Side-chain edits in a minibinder against phosphinothricin acetyltransferase

A tyrosine at the end of a Pro-Leu-Asp-Tyr loop segment marks the site examined here on bacterial phosphinothricin acetyltransferase. A helical minibinder of 67 residues lies across this loop, using its second and third helices. All structures and outcomes below are computed predictions, not laboratory measurements.

Target sequence: MKYNIRMANEKDAKAVHDIYGAYVPLDYVTFTVENPDVESYRQKIIHTLEKYPFLIAEDSDGKILGYACGSPLRPHDAYQWNVEWTIVLSPEAPKRAGIATALYNEFARILTDQGYRYIYGVLVDTNEASIALHKALGFKEVGHFENAGFKLGAWRGIVWYVKQIGNMAEEPHTPLPLS

Starting binder: KTEFERRIDQFFKDLKASKDDDVEKKKKIAKFAGERYEIVKASGSKRNAKAHAKFHDKAAKIMAELF

Predicted complex (target, then binder):
């Protein structure tokens, strides 16, 4: 399977909306109850790209197979070297094509160049596919919040994963702008 | 069992018996989940919500095998 990793733009909003929307009905993936509209995703792409990568995996025909994007872990400046990431593969993405690994590698490369130190992933604790992916990428579990959310008849927990991408012995500079 | 619960059971039986490839199975799970989700939202039925939650536990396991 041939695919390319590139930075998203506003025109990707429909595809991102549709990919995420396929998982909204699946409680093991997200606590989101209603999929926001395409305009909300367009604004999310615009605002994310002011500071963080928003990456698209697409095949040679331009079909979007998945995406990954960053956001702040917390709002205070002291936390600014931590990035929470979201990674979502299309249901149409072929099994074991290395798409998630390729998205992660480019995501981590960009963040490392910007000067970020940690990537965090937060998963519903029954999302076995994403848990397995994070372990395979070398993330380590650092927390489990039992019964963190309630959606359509069930309480579910979340698990926190982290991967270090920067040297903690080095004093940080303010993260560089996305280039 | 309710009709909602019987339809879930039938869905998994049909999925197991099918010759669909992994991509098609993922698409079917997502589509079926969406249809059930809208029924639960519209009805507000606590029993259907619990059945939907049990559907998702099984779906999570199957989806993990398909990725």
């Amino acid at each position: 399977m041939k695919y390319n990793i590139r930075m998203a733009n506003e025109k990707d909003a429909k595809a991102v909306h549709d990919i995420y929307g396929a998982y909204v009905p699946l409680d093991y993936v997200t606590f989101t109850v209603e999929n926001p509209d395409v305009e909300s995703y367009r604004q999310k792409i615009i605002h994310t790209l002011e500071k963080y990568p928003f990456l698209i995996a697409e095949d040679s025909d331009g079909k979007i197979l998945g995406y990954a994007c960053g956001s702040p872990l917390r709002p205070h400046d002291a936390y600014q070297w931590n990035v929470e990431w979201t990674i979502v593969l299309s249901p149409e993405a072929p099994k074991r094509a290395g798409i998630a690994t390729a998205l992660y590698n480019e995501f981590a490369r960009i963040l490392t160049d910007q000067g970020y130190r940690y990537i965090y992933g937060v998963l519903v604790d029954t999302n076995e596919a994403s848990i397995a992916l994070h372990k395979a990428l070398g993330f380590k579990e650092v927390g489990h919040f039992e019964n963190a959310g309630f959606k359509l008849g069930a309480w579910r927990g979340i698990v926190w994963y982290v991967k270090q991408i920067g040297n903690m012995a080095e004093e940080p500079h303010t993260p560089l702008p996305l280039s | 069992k309710t009709e909602f619960e019987r339809r879930i059971d039938q869905f998994f039986k049909d999925l197991k018996a099918s010759k669909d490839d992994d991509v098609e199975k993922k698409k079917k799970i997502a589509k079926f989940a969406g249809e059930r989700y809208e029924i639960v939202k519209a009805s507000g039925s606590k029993r259907n919500a619990k059945a939907h939650a049990k559907f998702h536990d099984k779906a999570a396991k199957i989806m993990a095998e398909l990725f």

Each variant is built on, and compared with, the current lead, which is initially the starting binder. Edits always refer to binder positions.

(1) When K26R is introduced, predicted binding is weakened. Binder Lys26, in helix 2, rests against target Pro91 and hydrogen-bonds to the backbone of Ala93. Arginine keeps the charge but has a broader, flatter tip, which may suit this loop less well. The variant cannot be placed reliably on the target, so that explanation is tentative.

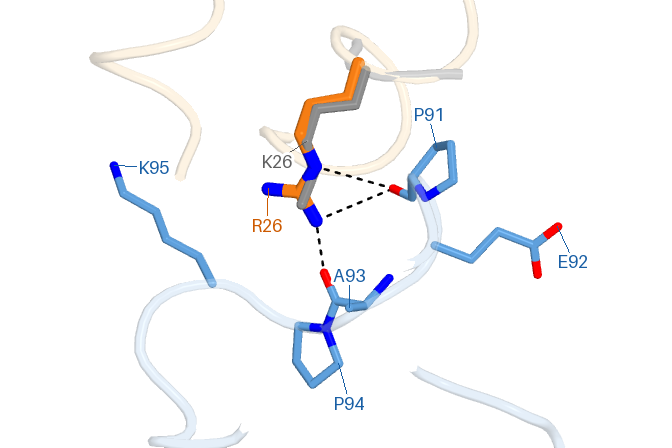
Binder edit K26R near target Pro91, Ala93 and Lys95, with the old side chain gray, the new one orange and target residues blue. These views use one predicted model apiece and draw its polar contacts as dashes; a bond that most other predictions lack is treated as absent in the text.

(2) H52F leaves the expected affinity essentially unchanged. Binder His52, in helix 3, packs against target Leu152, whereas the phenylalanine only grazes Pro25. The more hydrophobic ring finds no close partner in exchange for the contact it gives up, and the edit is not kept.

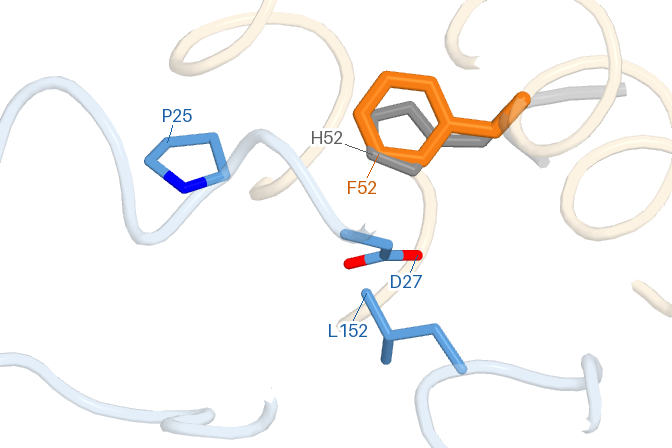
H52F beside target Pro25, Asp27 and Leu152.

(3) The F55V variant is expected to bind less avidly than the current lead. Binder Phe55, in helix 3, makes only glancing contact with target Leu26, and the valine variant yields no dependable model of the complex. So slight a contact hardly explains the loss. The ring may support the binder's own fold, and β-branched valine is also less suited to a helix.

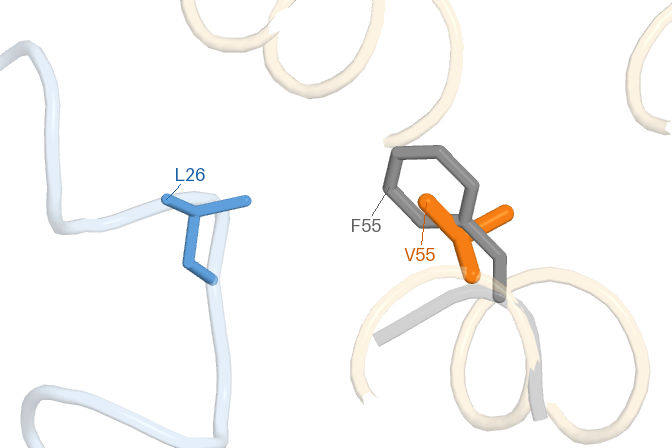
F55V near target Leu26.

(4) When K27L+A30L is introduced, predicted binding improves. Both positions lie in helix 2. Binder Ala30 scarcely reaches target Ala22, but leucine there packs against Ala22, Tyr23, Leu26 and Pro91. Binder Leu27 lies against target Glu92, as the lysine did. Elsewhere, binder Lys41 gains packing with target Leu152 and binder Phe67 with target Tyr23, while binder Lys26 and Ala33 lose their packing with target Pro91 and Leu26, respectively. Filling the hydrophobic patch is a plausible source of the gain, although neither edit is tested alone. The pair is carried forward in the new lead.

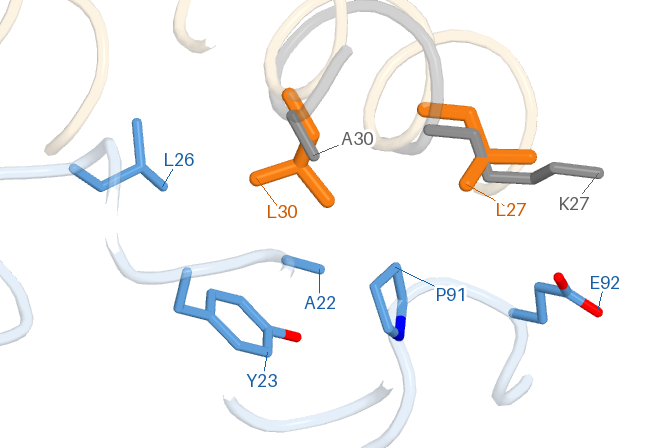
K27L+A30L against target Ala22, Tyr23, Leu26, Pro91 and Glu92.

(5) M63F makes for a worse binder in the prediction. Binder Met63, in helix 3, packs against target Tyr28. Phenylalanine keeps that contact and reaches target Tyr23, but binder Phe67 loses its own hold on Tyr23. The rigid ring may be competing with a neighbor for the same surface.

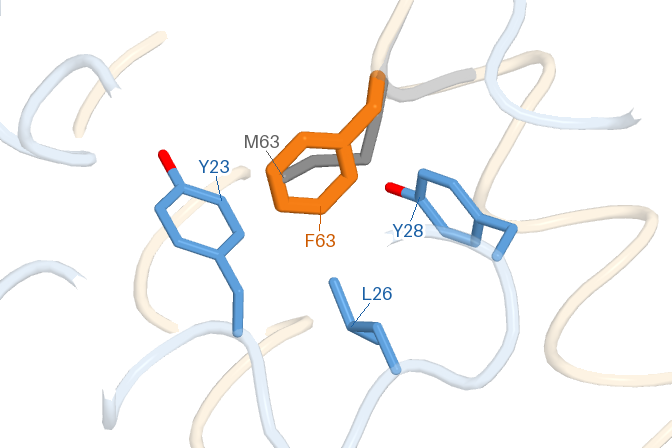
M63F among target Tyr23, Leu26 and Tyr28.

(6) The H52F variant, now built on the lead containing K27L+A30L, is predicted to bind more avidly than that lead. Here binder His52 only brushes target Pro25, Asp27 and Leu152, and phenylalanine brushes Pro25 and Asp27. Nearby, binder His56 gains a hydrogen bond to target Asp27. The ring's own contacts do not explain the gain, which may be indirect. Comparison with variant 2 suggests that an edit's value depends on its background. H52F joins the lead.

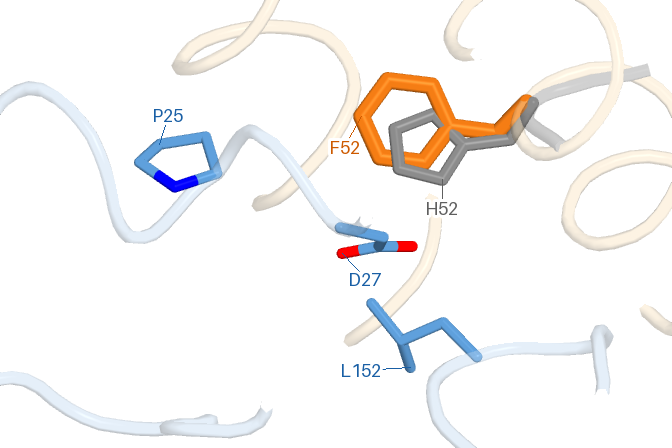
H52F in the K27L+A30L background, beside target Pro25, Asp27 and Leu152.

(7) When L66W is introduced, predicted binding is greatly weakened. Binder Leu66, at the end of helix 3, is only in light contact with target Lys95, and tryptophan packs against it. However, binder Lys26 loses its hydrogen bonds to the backbone of target Pro91 and Ala93, and binder Met63 loses target Tyr28. The large indole seems to make its local contact by unseating more useful ones.

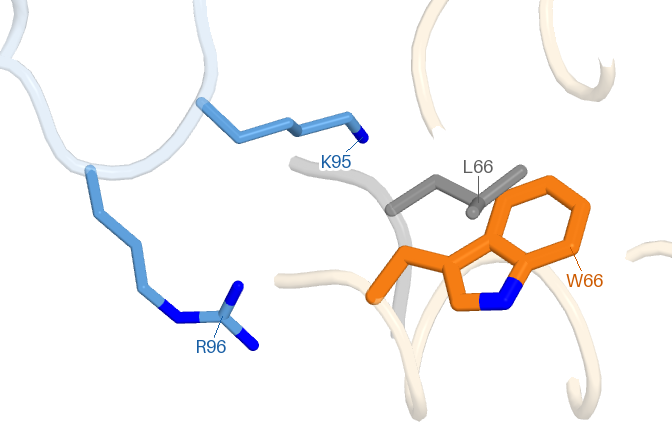
L66W next to target Lys95 and Arg96.

(8) M63L makes for a far worse binder in the model. Binder Met63 sits firmly against target Tyr28, whereas leucine merely skims Leu26 and Tyr28. Both side chains are hydrophobic, but leucine is shorter and branched. Together with variant 5, this suggests that methionine's reach and flexibility matter.

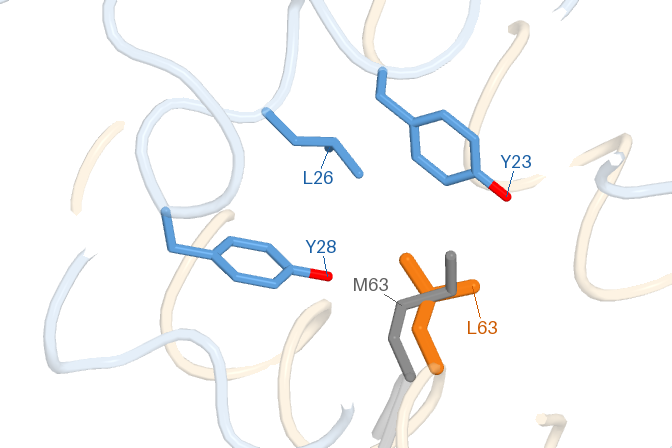
M63L among target Tyr23, Leu26 and Tyr28.

(9) The L30Y variant is expected to bind much less avidly than the current lead. Binder Leu30 occupies the patch formed by target Ala22, Tyr23, Leu26 and Pro91, and with tyrosine no trustworthy placement emerges. A longer, rigid side chain with a polar tip may not fit this largely nonpolar space.

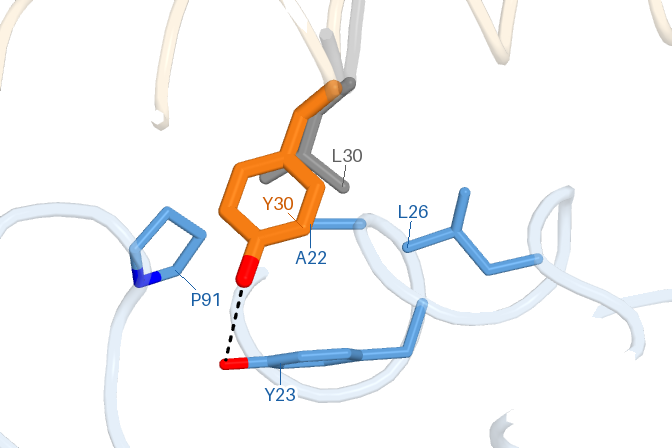
L30Y at target Ala22, Tyr23, Leu26 and Pro91.

(10) When F67L is introduced, predicted binding is weakened. In the current lead, the binder's C-terminal Phe67 has only marginal contact with target Lys95 and Arg96, while leucine packs against Ala129. These contacts do not account for the loss, though the smaller side chain may cover less surface at this end of the site.

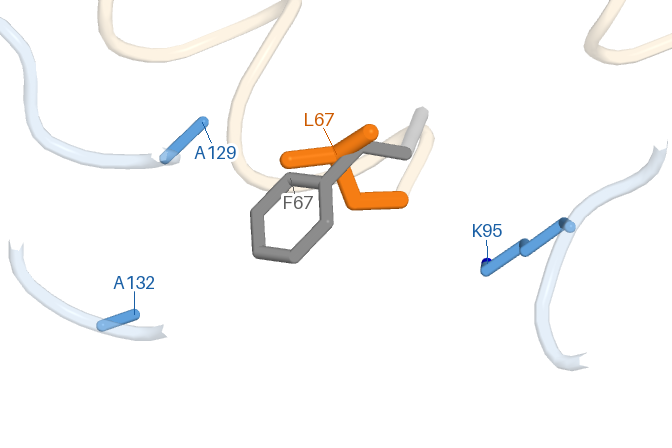
F67L near target Lys95, Ala129 and Ala132.

(11) M63G makes for a much poorer predicted binder. Glycine removes the side chain that packs against target Tyr28 and leaves only a faint contact with Ala129. The salt bridge from binder Asp22 to target Lys95 also disappears, as does the packing of binder Ala64 on target Ala129. An empty space and a more flexible helix could both contribute.

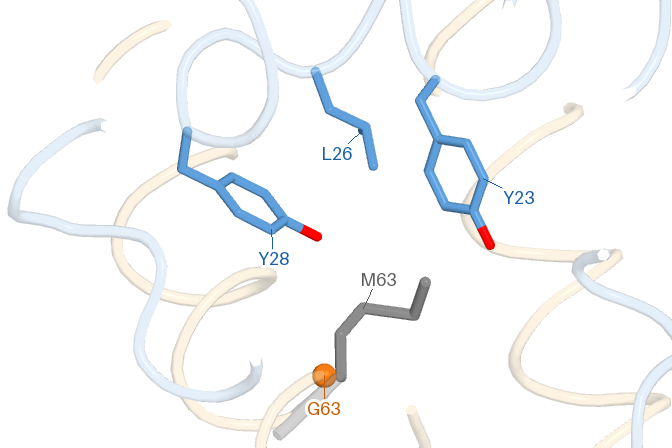
M63G among target Tyr23, Leu26 and Tyr28.

(12) The A60E variant is predicted to bind far less avidly than the current lead. Binder Ala60, in helix 3, packs against target Tyr28, but glutamate only grazes Leu26, Thr126 and Asn127. Binder His56 trades its hydrogen bond to target Asp27 for one to Arg156, and binder Ala33 regains target Leu26. The Asp22 salt bridge to target Lys95 is lost, along with binder Val40's packing on target Leu152. Such scattered changes suggest that a long, charged side chain shifts the binder where a methyl group sits comfortably.

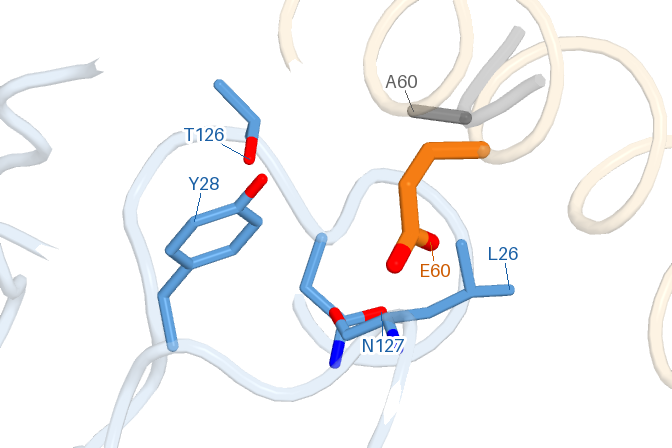
A60E near target Leu26, Tyr28, Thr126 and Asn127.

(13) When V23Y is introduced, predicted binding drops sharply. Binder Val23, in helix 2, packs against target Glu92. Tyrosine does the same, but binder Leu27, one turn along, loses its contact with that glutamate. The ring may crowd out its neighbor, although the contacts only partly explain so large a loss.

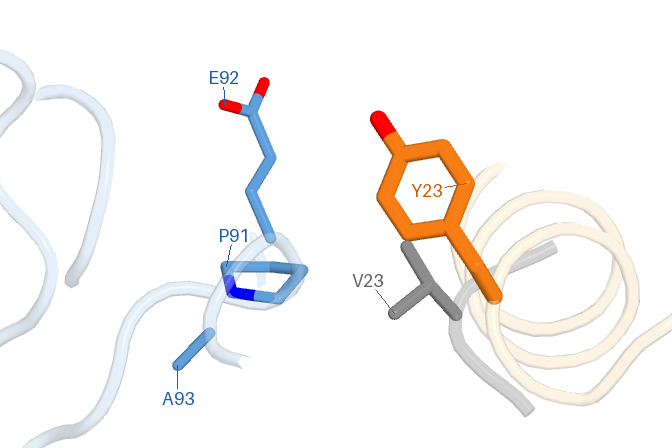
V23Y beside target Pro91, Glu92 and Ala93.

(14) A59V+A60L makes for a far worse binder in the prediction. In helix 3, position 59 moves from brushing target Tyr28 to packing on Leu26, and position 60 leaves Tyr28 for Thr126 and Asn127. Binder His56 gives up its packing and a hydrogen bond with target Asp27, and bonds to Arg156 and the Leu26 backbone. Binder Leu30 loses target Leu26, and binder Glu38 comes close to the like-charged target Glu34. The added bulk appears to displace the helix, but the two edits cannot be judged separately.

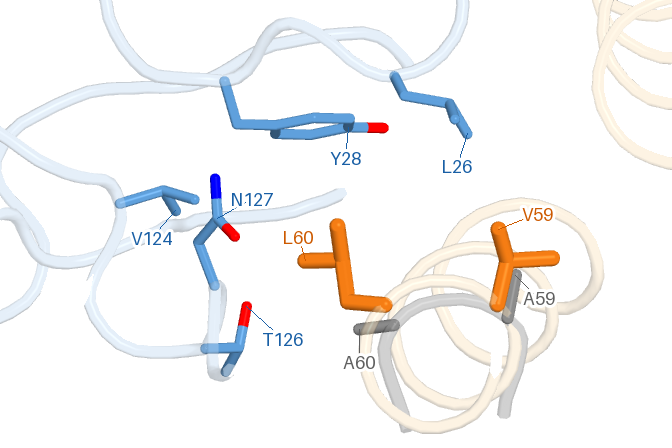
A59V+A60L near target Leu26, Tyr28, Val124, Thr126 and Asn127.

(15) The A64D variant is expected to bind much less avidly than the current lead. Binder Ala64, in helix 3, packs against target Glu128 and Ala129. Aspartate keeps this packing and adds a hydrogen bond to the Ala129 backbone, but it places a negative charge beside Glu128. Binder Lys61 also loses its salt bridge to that glutamate. The electrostatic cost probably outweighs the new bond.

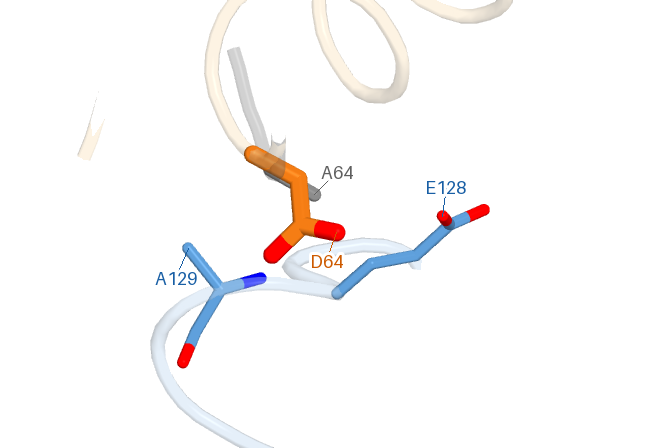
A64D against target Glu128 and Ala129.

(16) When L30F+Y37M is introduced, predicted binding is greatly weakened. Phenylalanine at position 30 meets the same target residues as leucine. Further along helix 2, binder Tyr37 packs against target Val24, Pro25, Lys151 and Leu152 and hydrogen-bonds to the Val33 backbone. Methionine keeps most of this packing and rests against Val33, but loses Lys151 and the hydrogen bond. Binder Val40 also parts from target Leu152. The missing hydroxyl is a plausible cause, but variant 9 suggests that a ring at position 30 may be costly too.

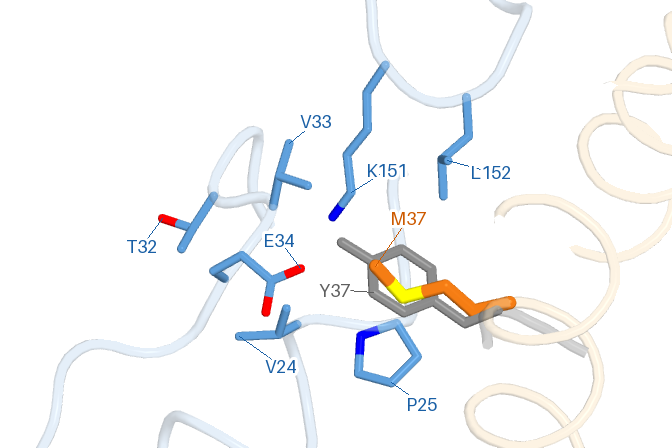
The Y37M edit of this pair, among target Val24, Pro25, Val33, Lys151 and Leu152.

(17) V23Y+A60F makes for a much worse predicted binder. In the current lead, binder Val23 and Ala60 rest against target Glu92 and Tyr28, respectively, and the variant has no reliable modelled position on the target. V23Y alone is already very damaging in variant 13, so the share due to A60F is unknown, although a ring there could plausibly crowd Tyr28.

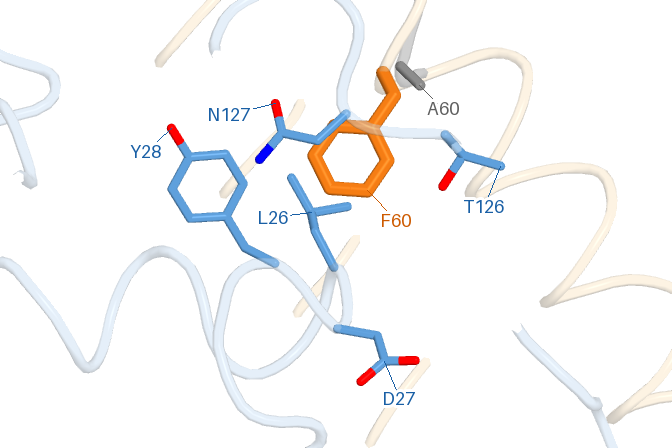
The A60F edit of this pair, near target Leu26, Asp27, Tyr28, Thr126 and Asn127.

(18) The H56N variant is predicted to bind far more avidly than the current lead. Binder His56, in helix 3, packs against target Leu26 and Asp27 and hydrogen-bonds to the Asp27 side chain and the backbone of Pro25 and Asp27. Asparagine keeps the packing and the Asp27 backbone bond but gives up the other bonds. Meanwhile, binder Phe52 settles onto target Pro25, and binder Ala53 onto target Gly153. The smaller amide may let the helix sit closer to the target, a fit apparently worth more than the lost hydrogen bonds. H56N is kept.

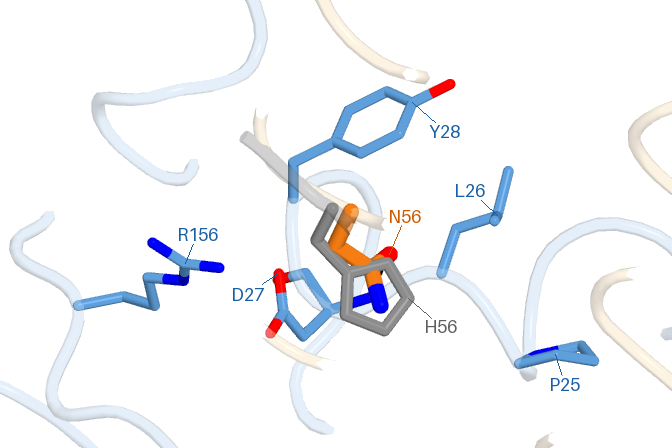
H56N beside target Pro25, Leu26, Asp27, Tyr28 and Arg156.

The best design overall is K27L+A30L+H52F+H56N. It is predicted to bind far better than the starting binder, and its interface is modelled with confidence.

Final binder: KTEFERRIDQFFKDLKASKDDDVEKKLKILKFAGERYEIVKASGSKRNAKAFAKFNDKAAKIMAELF

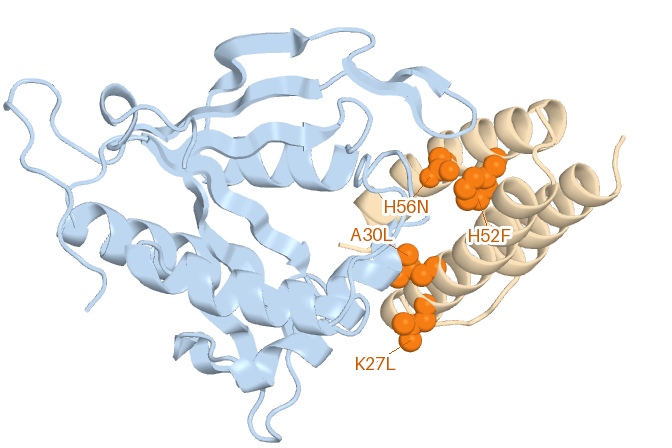
The final complex, with the target pale blue, the binder pale orange and side chains that differ from the start shown as orange spheres.

The predictions favor a close fit around the target loop from Pro25 to Tyr28. On binder helix 3, that means a compact polar residue at position 56, asparagine, bonded to the target's Asp27 backbone. They also favor alanine at 60 and flexible methionine at 63 against target Tyr28, and a small, uncharged residue at 64 beside target Glu128. Phenylalanine is preferred at 55 and 67, and at 52 in a suitable background.

On helix 2, the favored design has leucine at 30 in the hydrophobic patch around target Tyr23, Leu26 and Pro91, with Val23 and Leu27 against target Glu92. Binder Lys26 and Tyr37 hydrogen-bond to the target backbone. Binder Lys41, Asp57 and Lys61 form salt bridges with target Glu34, Arg156 and Glu128, respectively, although none of these three positions is tested by an edit.

The predictions argue against larger aromatic side chains at binder positions 23, 30, 63 and 66, against shortening Met63 or replacing Lys26 with arginine, and against acidic residues at 60 and 64. An added contact tends to be of little value here when it costs a neighboring residue its own.